Designing a minibinder against malonyl-[acyl-carrier protein] O-methyltransferase from Parabacteroides

Target sequence: MEVIEQERIRRRFSQAVNTYDDHADAQKRICAHLVQLLTAYTSSHFRRVLEIGCGSGGFTRLLKQECQIEEWVLNDLCETWQSAIEELFPSATPLFLAGDAERLAFPGTFDLIASASALQWMKDLPRFLHKLSSTLSPGGMLAFNTFTPDNLHEIKELTGEGLTYPTAGQLREWLSTYFRIVHEEEGNIALTFRHPLEVLRHLKYTGVTANASCVWTRGKQERFCRDYQERFPSADGGVTLTYRPLYILVVKR

Starting binder, 67 residues: MTEKEKLEKKFYELFKELKKELKENGKVDKKILYEFKDVFYALADNYKGYDKQHDAYDALMDEIEAN

Modelled complex:
Amino acid sequence: MEVIEQERIRRRFSQAVNTYDDHADAQKRICAHLVQLLTAYTSSHFRRVLEIGCGSGGFTRLLKQECQIEEWVLNDLCETWQSAIEELFPSATPLFLAGDAERLAFPGTFDLIASASALQWMKDLPRFLHKLSSTLSPGGMLAFNTFTPDNLHEIKELTGEGLTYPTAGQLREWLSTYFRIVHEEEGNIALTFRHPLEVLRHLKYTGVTANASCVWTRGKQERFCRDYQERFPSADGGVTLTYRPLYILVVKR
Amino acid sequence: MTEKEKLEKKFYELFKELKKELKENGKVDKKILYEFKDVFYALADNYKGYDKQHDAYDALMDEIEAN
């Protein structure tokens, strides 16, 4: 697996600042489900939350809407999100920490750490989970999603590119060292697109495949589109793209 | 006119209409947008020499998605 450069990751997420998406997308569904799980398993009242990988604030907005949270610390790799995040807090500016969550020192402890679709980017997830356990107050909760190894299988089968995800079993083993597992759930979000070029545009604007290894020639793109239409047709005459989120709620031991 | 030339003509007609709608309204009619996309996909799926249309398509899609 090629090591993902911080600069490529930063550039991809910065490009999303100006994107408007009126389509229901996988990320919106994932964030809504993760908040739904939080409200099902907790009082929905938290004194101090750390959100890792907050982006434009889509998950942040849902947390604000569905939970009572007294103090916010928000992290994202890209500092360009700070103004968008601060607009969500008109009365009291939260602490925004730009930078690599694996390297930052987070101030104090938290009774909730929440992260939507961000932990899959960590270089050393087991070590990072240990850090998060140390960052939680006693009895604190970590709530996040990642993805299973068959996430975006259409892309991986046609290009060989994609992130390497741990199996649910491996992730459970890593988590059990520091946490008691409250909920573990695998989802299946099948999107349909009219044409493979729309899949490519979707991937560009969501940033989910930041580790593309080469520049595409027109001929390579044409073969991709032809093969995609042959192998992954949707029932409505388009093509499919399949997300496999893995939702996890755990409590510090 | 060849079928390719008919598609190219239709591409630029719809492109101009979408640019006008975006400038005037800040958004586009989805029916026109889908027709534009289908015309482009037909060019991309069936013909060579559409690099200019592809560049224009990408730029317009980027502009629409930014609004």
């Amino acid at each position: 697996m090629e090591v993902i450069e911080q600069e490529r990751i930063r550039r991809r997420f910065s490009q999303a600042v100006n994107t408007y998406d009126d389509h229901a997308d996988a990320q919106k569904r994932i964030c809504a489900h993760l908040v739904q799980l939080l409200t099902a398993y907790t009082s929905s009242h938290f004194r101090r939350v750390l959100e890792i990988g907050c982006g434009s604030g889509g998950f942040t907005r849902l947390l604000k809407q569905e939970c009572q949270i007294e103090e916010w610390v928000l992290n994202d790799l890209c500092e360009t999100w700070q103004s968008a995040i601060e607009e969500l807090f008109p009365s009291a500016t939260p602490l925004f920490l730009a930078g690599d969550a694996e390297r930052l020192a987070f101030p104090g402890t938290f009774d909730l750490i929440a992260s939507a679709s961000a932990l899959q980017w960590m270089k050393d997830l087991p070590r990072f989970l240990h850090k998060l356990s140390s960052t939680l107050s006693p009895g604190g909760m970590l709530a996040f999603n990642t993805f299973t190894p068959d996430n975006l299988h259409e892309i991986k089968e046609l290009t060989g590119e994609g992130l390497t995800y741990p199996t649910a079993g491996q992730l459970r083993e890593w988590l059990s060292t520091y946490f008691r597992i409250v909920h573990e759930e695998e989802g299946n979000i099948a999107l349909t697109f009219r044409h493979p070029l729309e899949v490519l545009r979707h991937l560009k604007y969501t940033g989910v495949t930041a580790n593309a290894s080469c520049v595409w020639t027109r001929g390579k793109q044409e073969r991709f589109c032809r093969d995609y239409q042959e192998r992954f047709p949707s029932a409505d005459g388009g093509v499919t793209l399949t997300y496999r989120p893995l939702y996890i709620l755990v409590v510090k031991r | 006119m060849t079928e390719k030339e008919k598609l190219e003509k239709k591409f630029y007609e719809l492109f101009k209409e979408l640019k006008k709608e975006l400038k005037e309204n800040g958004k586009v009619d989805k029916k026109i947008l889908y027709e534009f996309k289908d015309v482009f996909y037909a060019l991309a799926d069936n013909y060579k020499g559409y690099d200019k249309q592809h560049d224009a398509y990408d730029a317009l899609m980027d502009e629409i998605e930014a609004n």

All structures and binding effects described here came from computation, not from measurement.

1. Against the starting design, the first incumbent, D45W/K48R/E65F likely lost on binding by a wide margin. Binder D45, in helix 2, had hydrogen-bonded to target H195, and loop residue K48 had formed a salt bridge with target E222. In helix 3, binder E65 had paired with target R201 and rested against target Y205. The mutant could not be placed reliably. Arginine preserved the charge at 48, so replacing two acids with bulky aromatics was the more obvious suspect.

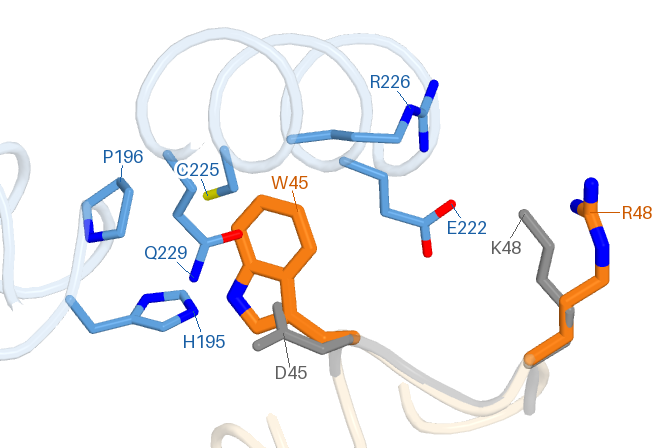
D45W and K48R overlaid on the earlier pose near target H195 and E222, with old side chains gray, new ones orange and target residues blue. Each close-up shows one of several predicted models, with close polar atoms joined by dashes; the text goes by what most predictions agree on, which may be fewer bonds.

2. As far as predicted binding went, K48H/A66S was detrimental. Histidine, shorter than lysine and mostly uncharged, was unlikely to keep the salt bridge to target E222, while binder A66 in helix 3 had only grazed target N18. With no trustworthy pose for the mutant, the cause remained open.

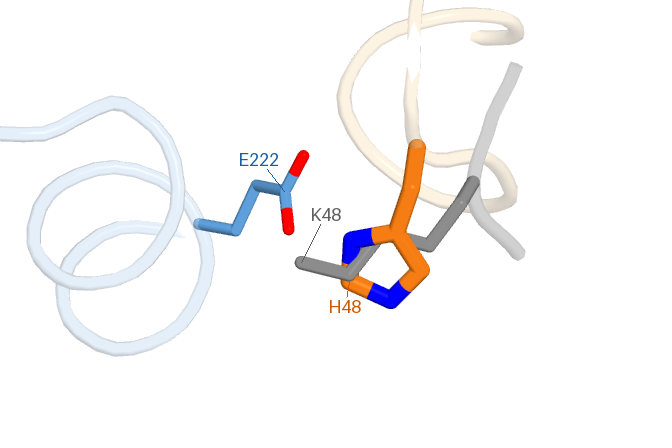
K48H beside target E222.

3. Scoring K48R/D58T/E65A suggested much poorer binding. Binder D58 and E65, both in helix 3, had each formed a salt bridge with target R201, and neither threonine nor alanine could offer a negative charge. No binding mode emerged clearly. Losing both acids plausibly hurt, although K48R was again present.

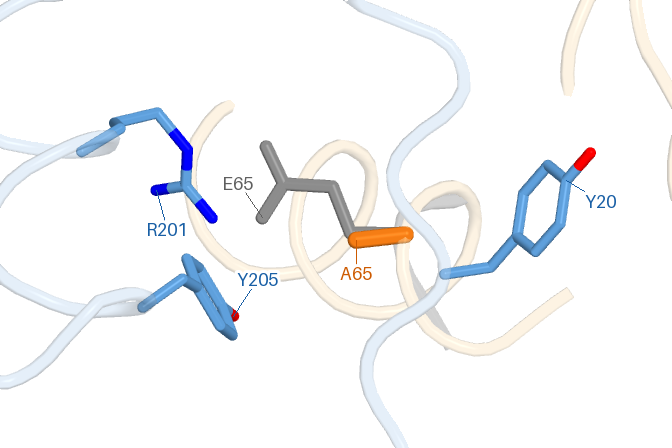
E65A overlaid on the earlier pose near target Y20, R201 and Y205.

4. Carrying Y34H/D58E, the binder was predicted to attach more firmly. In helix 2, Y34 had hardly reached target R194, whereas the smaller histidine lay against it and formed a hydrogen bond. Glutamate at 58 kept the salt bridge to target R201 with a longer side chain. The new histidine contact may have helped, but the mutations were not tested separately. This mutant became the incumbent.

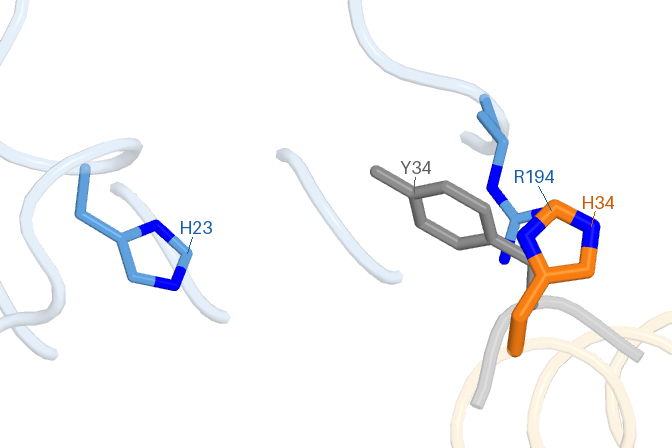
Y34H with target H23 and R194.

5. Against the new incumbent, D51N/E65R likely lost heavily on binding. Binder D51, in helix 3, had formed a salt bridge with target R218, and asparagine kept its shape but not its charge. E65R put a positive charge where an acid had met target R201. Both changes probably weakened the attraction to these arginines, though the mutant's pose was too uncertain to show it.

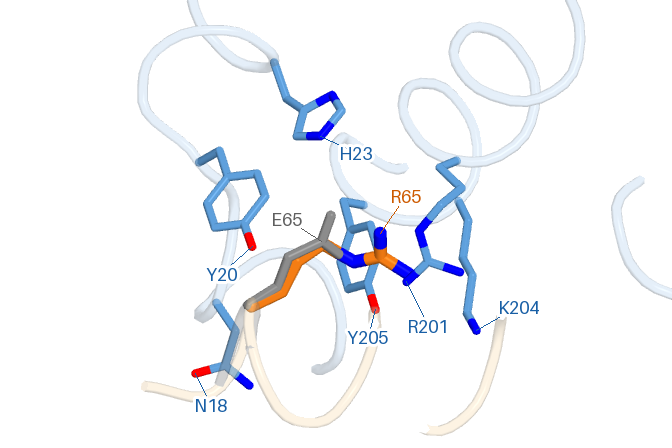
E65R overlaid on the earlier pose near target R201, K204 and Y205.

6. For predicted binding, M61H/I64W/E65S was strongly detrimental. Along helix 3, M61 had leaned on target R201 and I64 on target Y20, while E65 had contacted target Y20, R201 and Y205. The mutant had no dependable pose. It exchanged two aliphatic side chains for rigid rings and again removed the acid at 65, and any of these changes could have mattered.

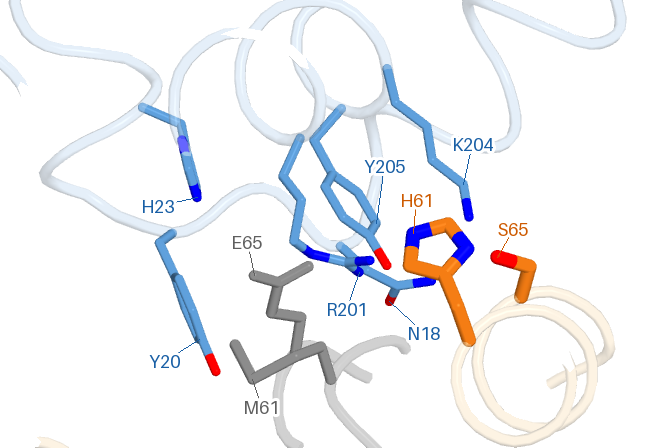
E65S and M61H overlaid on the earlier pose near target R201 and Y205.

7. Scoring K37Q/A44Y/G49I suggested better binding. In helix 2, A44 had scarcely met target L197. Tyrosine reached much farther, packing against target H195, L197, E222 and C225 and hydrogen-bonding to target Q221 and the backbone of E222. A ring with a polar tip seemed well suited to this mixed surface. Binder Q37 gained a hydrogen bond to target R194, which lysine had only brushed, while loop position 49 made no lasting contact before or after.

The pose shifted, costing binder H34 its hydrogen bond to target R194, K48 its salt bridge to target E222, and Y50 its packing against target R218. Y44 was the likeliest source of the net gain, and all three mutations were carried forward.

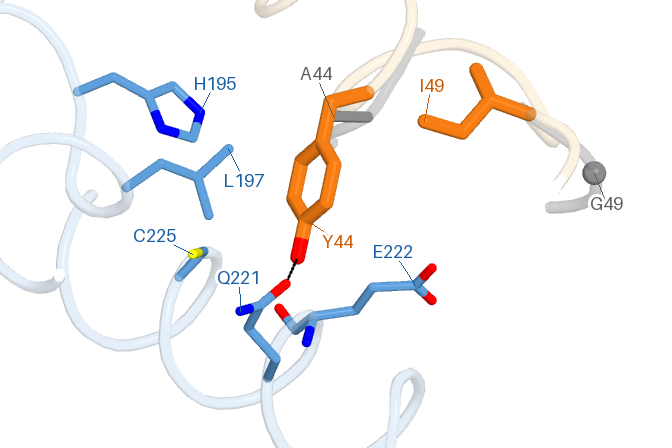
A44Y and G49I with target H195, L197, Q221, E222 and C225.

8. Carrying D51L/D55N/D62F, the binder was expected to attach far less firmly. All three acids belonged to helix 3. D51 and D55 had paired with target R218, while D62 had bridged target R201 and K204 and hydrogen-bonded to target Y205. No credible pose was found, consistent with neutral side chains being poor partners for this basic surface.

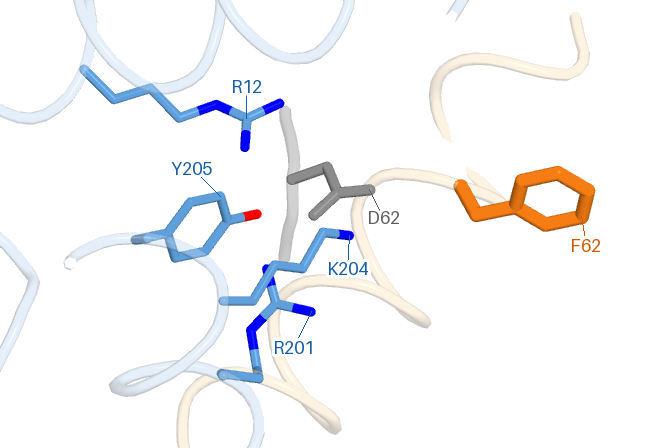
D62F overlaid on the earlier pose near target R201, K204 and Y205.

9. Against the incumbent, Y41M/E58A/M61Y likely lost a great deal of binding. Binder Y41, in helix 2, had covered target H195, L197 and E198 and hydrogen-bonded to E198. Methionine offered neither its ring nor its hydroxyl. The other mutations altered both an acid and a packing partner of target R201. The mutant's placement was unresolved, and the blame could not be divided.

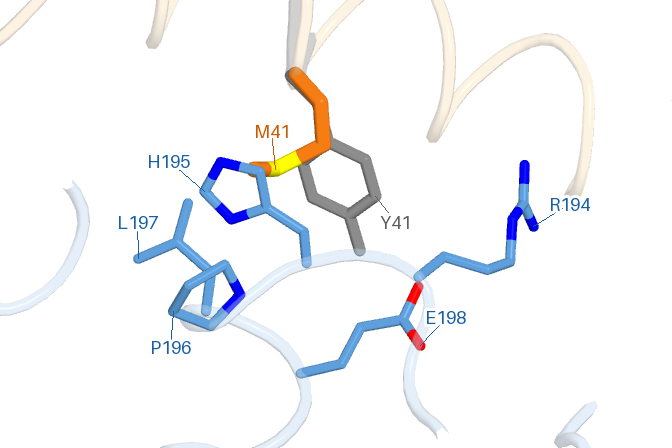
Y41M overlaid on the earlier pose near target H195, L197 and E198.

10. In terms of modelled binding, Q37E/Y44M/A56V was detrimental. Binder M44 still packed against target L197, Q221, E222 and C225, but lacked tyrosine's hydrogen bonds and its contact with target H195. Binder E37 gained a salt bridge to target R194, yet sat close to the like charge of target E198. Position 56 in helix 3 stayed out of contact. In the shifted pose, binder H54 gained a hydrogen bond to target Q221, but the gains apparently did not offset the lost bonds and added repulsion.

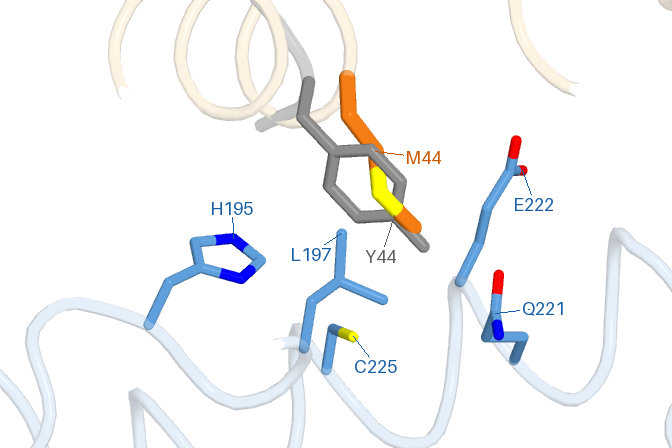
Y44M with target H195, L197, Q221, E222 and C225.

11. Scoring D38Q/D51G/N67G suggested far poorer binding. Binder D38, in helix 2, had formed a salt bridge with target R194, and D51 another with target R218. Their replacements made only glancing contact, and terminal position 67 had no steady partner in either form. The pose moved, giving binder H34 a hydrogen bond to target R194 and binder Y50 contacts with target R218 and E222. These evidently could not replace the two charge pairs.

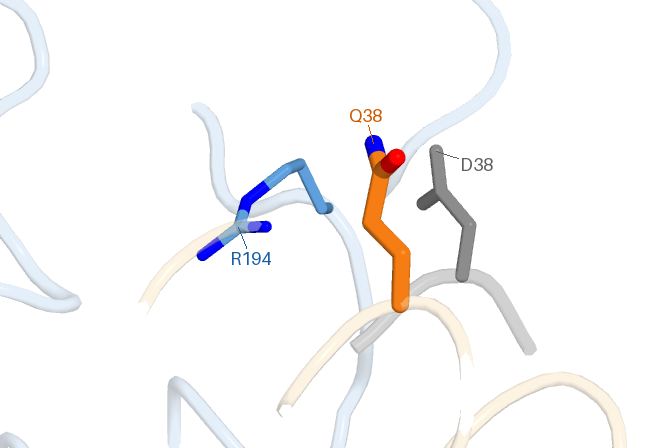
D38Q beside target R194.

12. Carrying E58Q/D62Y/E65K, the binder was predicted to attach much less firmly. All three acids had paired with target R201, and D62 had also engaged target K204 and Y205. In the altered pose, binder Q58 and Y62 had no persistent contact, and K65 retained only packing against target Y205. Removing the whole acidic cluster was the probable cause.

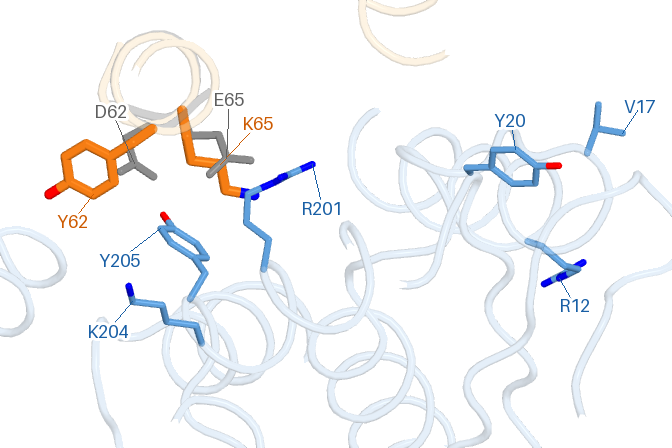
E65K and D62Y near target R201, K204 and Y205.

13. Against the incumbent, F40K/Y41R likely lost badly on binding. Both helix 2 aromatics had packed against target L197, and Y41 had also hydrogen-bonded to target E198. Arginine might in principle have paired with E198, but no convincing pose appeared. Two charged side chains were presumably poor cover for a hydrophobic leucine.

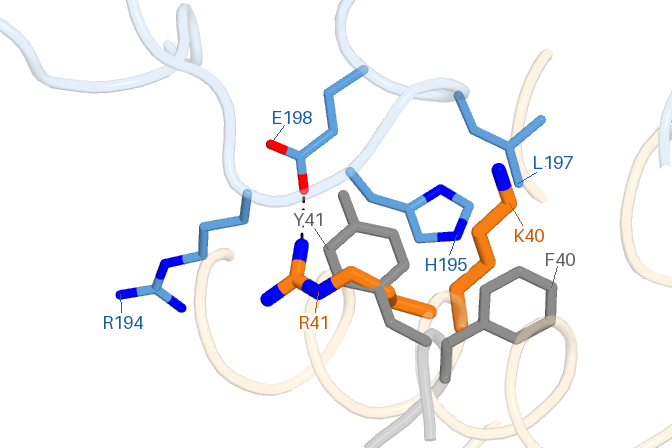
Y41R and F40K near target R194, H195, L197 and E198.

14. As far as computed binding went, L33A/D38A/H54K was highly detrimental. Binder L33, in helix 2, had made no regular target contact, but D38A removed the acid facing target R194. In helix 3, H54 had packed against and hydrogen-bonded to target R218, which could have repelled a lysine. The pose was indeterminate, so these explanations remained inferences.

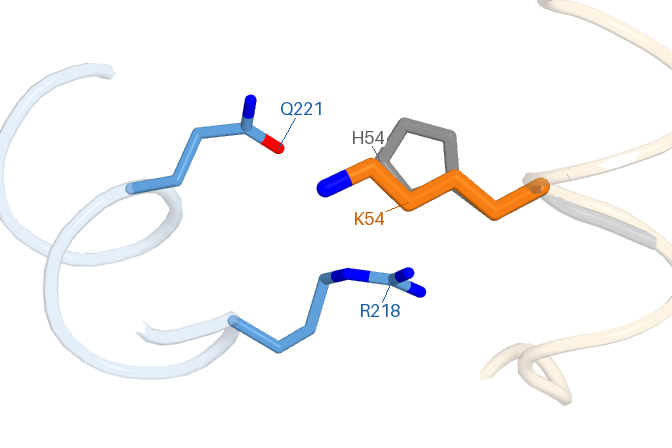
H54K overlaid on the earlier pose near target R218 and Q221.

15. Scoring H34Y/Y44A/E58D, which restored three starting residues, suggested much poorer binding. Binder Y34 still packed against target R194 and added target F13, D58 kept the salt bridge to target R201, and the shifted pose let binder Y57 hydrogen-bond to target E198. At 44, however, tyrosine's broad network shrank to a faint contact with target L197. This pointed to Y44 as important without isolating it.

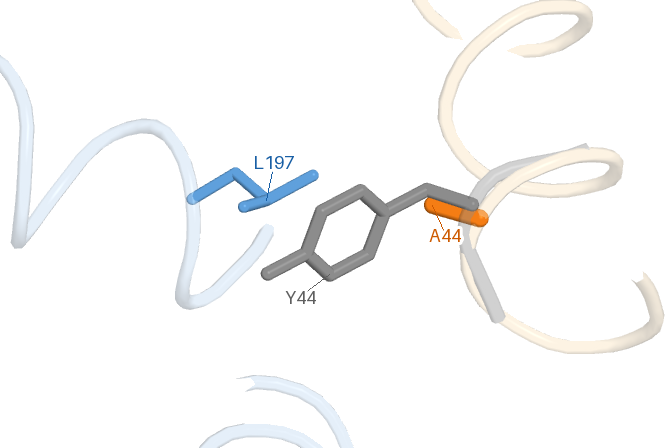
Y44A near target L197, with the old binder overlaid on the new pose.

16. Carrying K48G/H54F/Y57W, the binder was predicted to attach more firmly. In helix 3, F54 gave up histidine's contacts with target R218 and packed against target L197 and Q221 instead. Y57 had lacked a steady partner, whereas the larger W57 reached target L197 and R201. Binder position 48 had no stable contact as either lysine or glycine. The pose shifted and binder E58 lost its salt bridge to target R201, but fuller aromatic coverage of L197 probably outweighed that. The mutant became the incumbent.

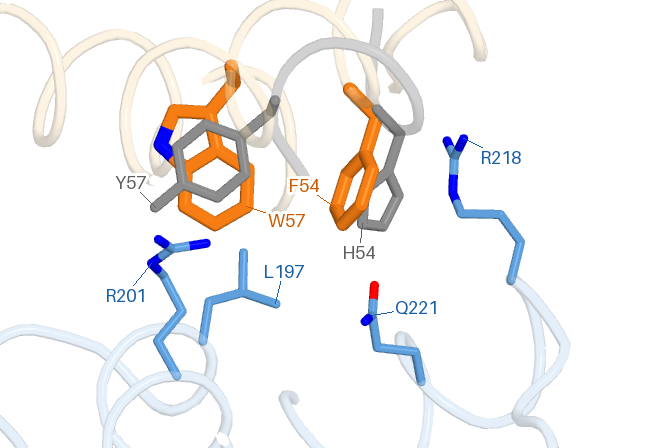
H54F and Y57W with target L197, R201, R218 and Q221.

Mutant 16 was the best design overall, combining Y34H/K37Q/A44Y/K48G/G49I/H54F/Y57W/D58E. Its interface was modelled with confidence, and its predicted binding was far better than that of the starting design.

Final sequence: MTEKEKLEKKFYELFKELKKELKENGKVDKKILHEFQDVFYALYDNYGIYDKQFDAWEALMDEIEAN

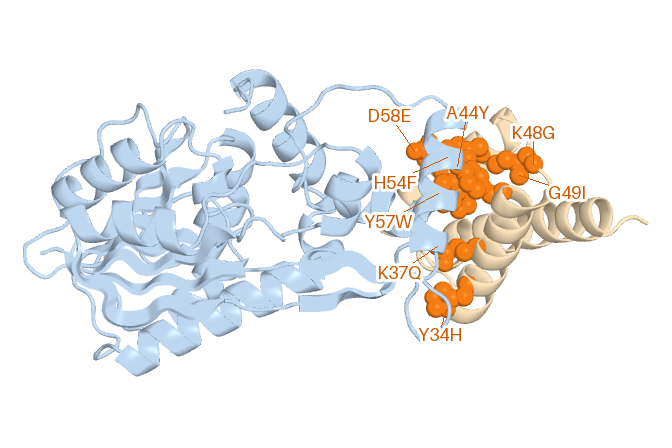
The final complex, with the target pale blue, the binder pale orange and side chains that differ from the start as orange spheres.

The predictions favored an aromatic center flanked by acids, although mutations always came in groups and individual roles were inferred. Binder Y41, Y44, F54 and W57 surrounded target L197. Tyrosine suited 41 and 44, where it combined packing with hydrogen bonds to target E198 and to target Q221 and E222, respectively. Binder H34 and M61 added packing against target R194 and R201, and D45 hydrogen-bonded to target H195.

The target's basic residues favored acidic partners: binder D38 for target R194, D51 for target R218, and D62 and E65 for target R201, with D62 also reaching target K204. Every mutant that removed one of these acids fared far worse in the predictions, whereas the salt bridges from binder positions 48 and 58 proved dispensable as the pose changed. The changes to avoid were neutralizing or reversing those four acids, putting positive charges at binder positions 40, 41 or 54, and replacing either central tyrosine with a side chain lacking its ring and hydroxyl.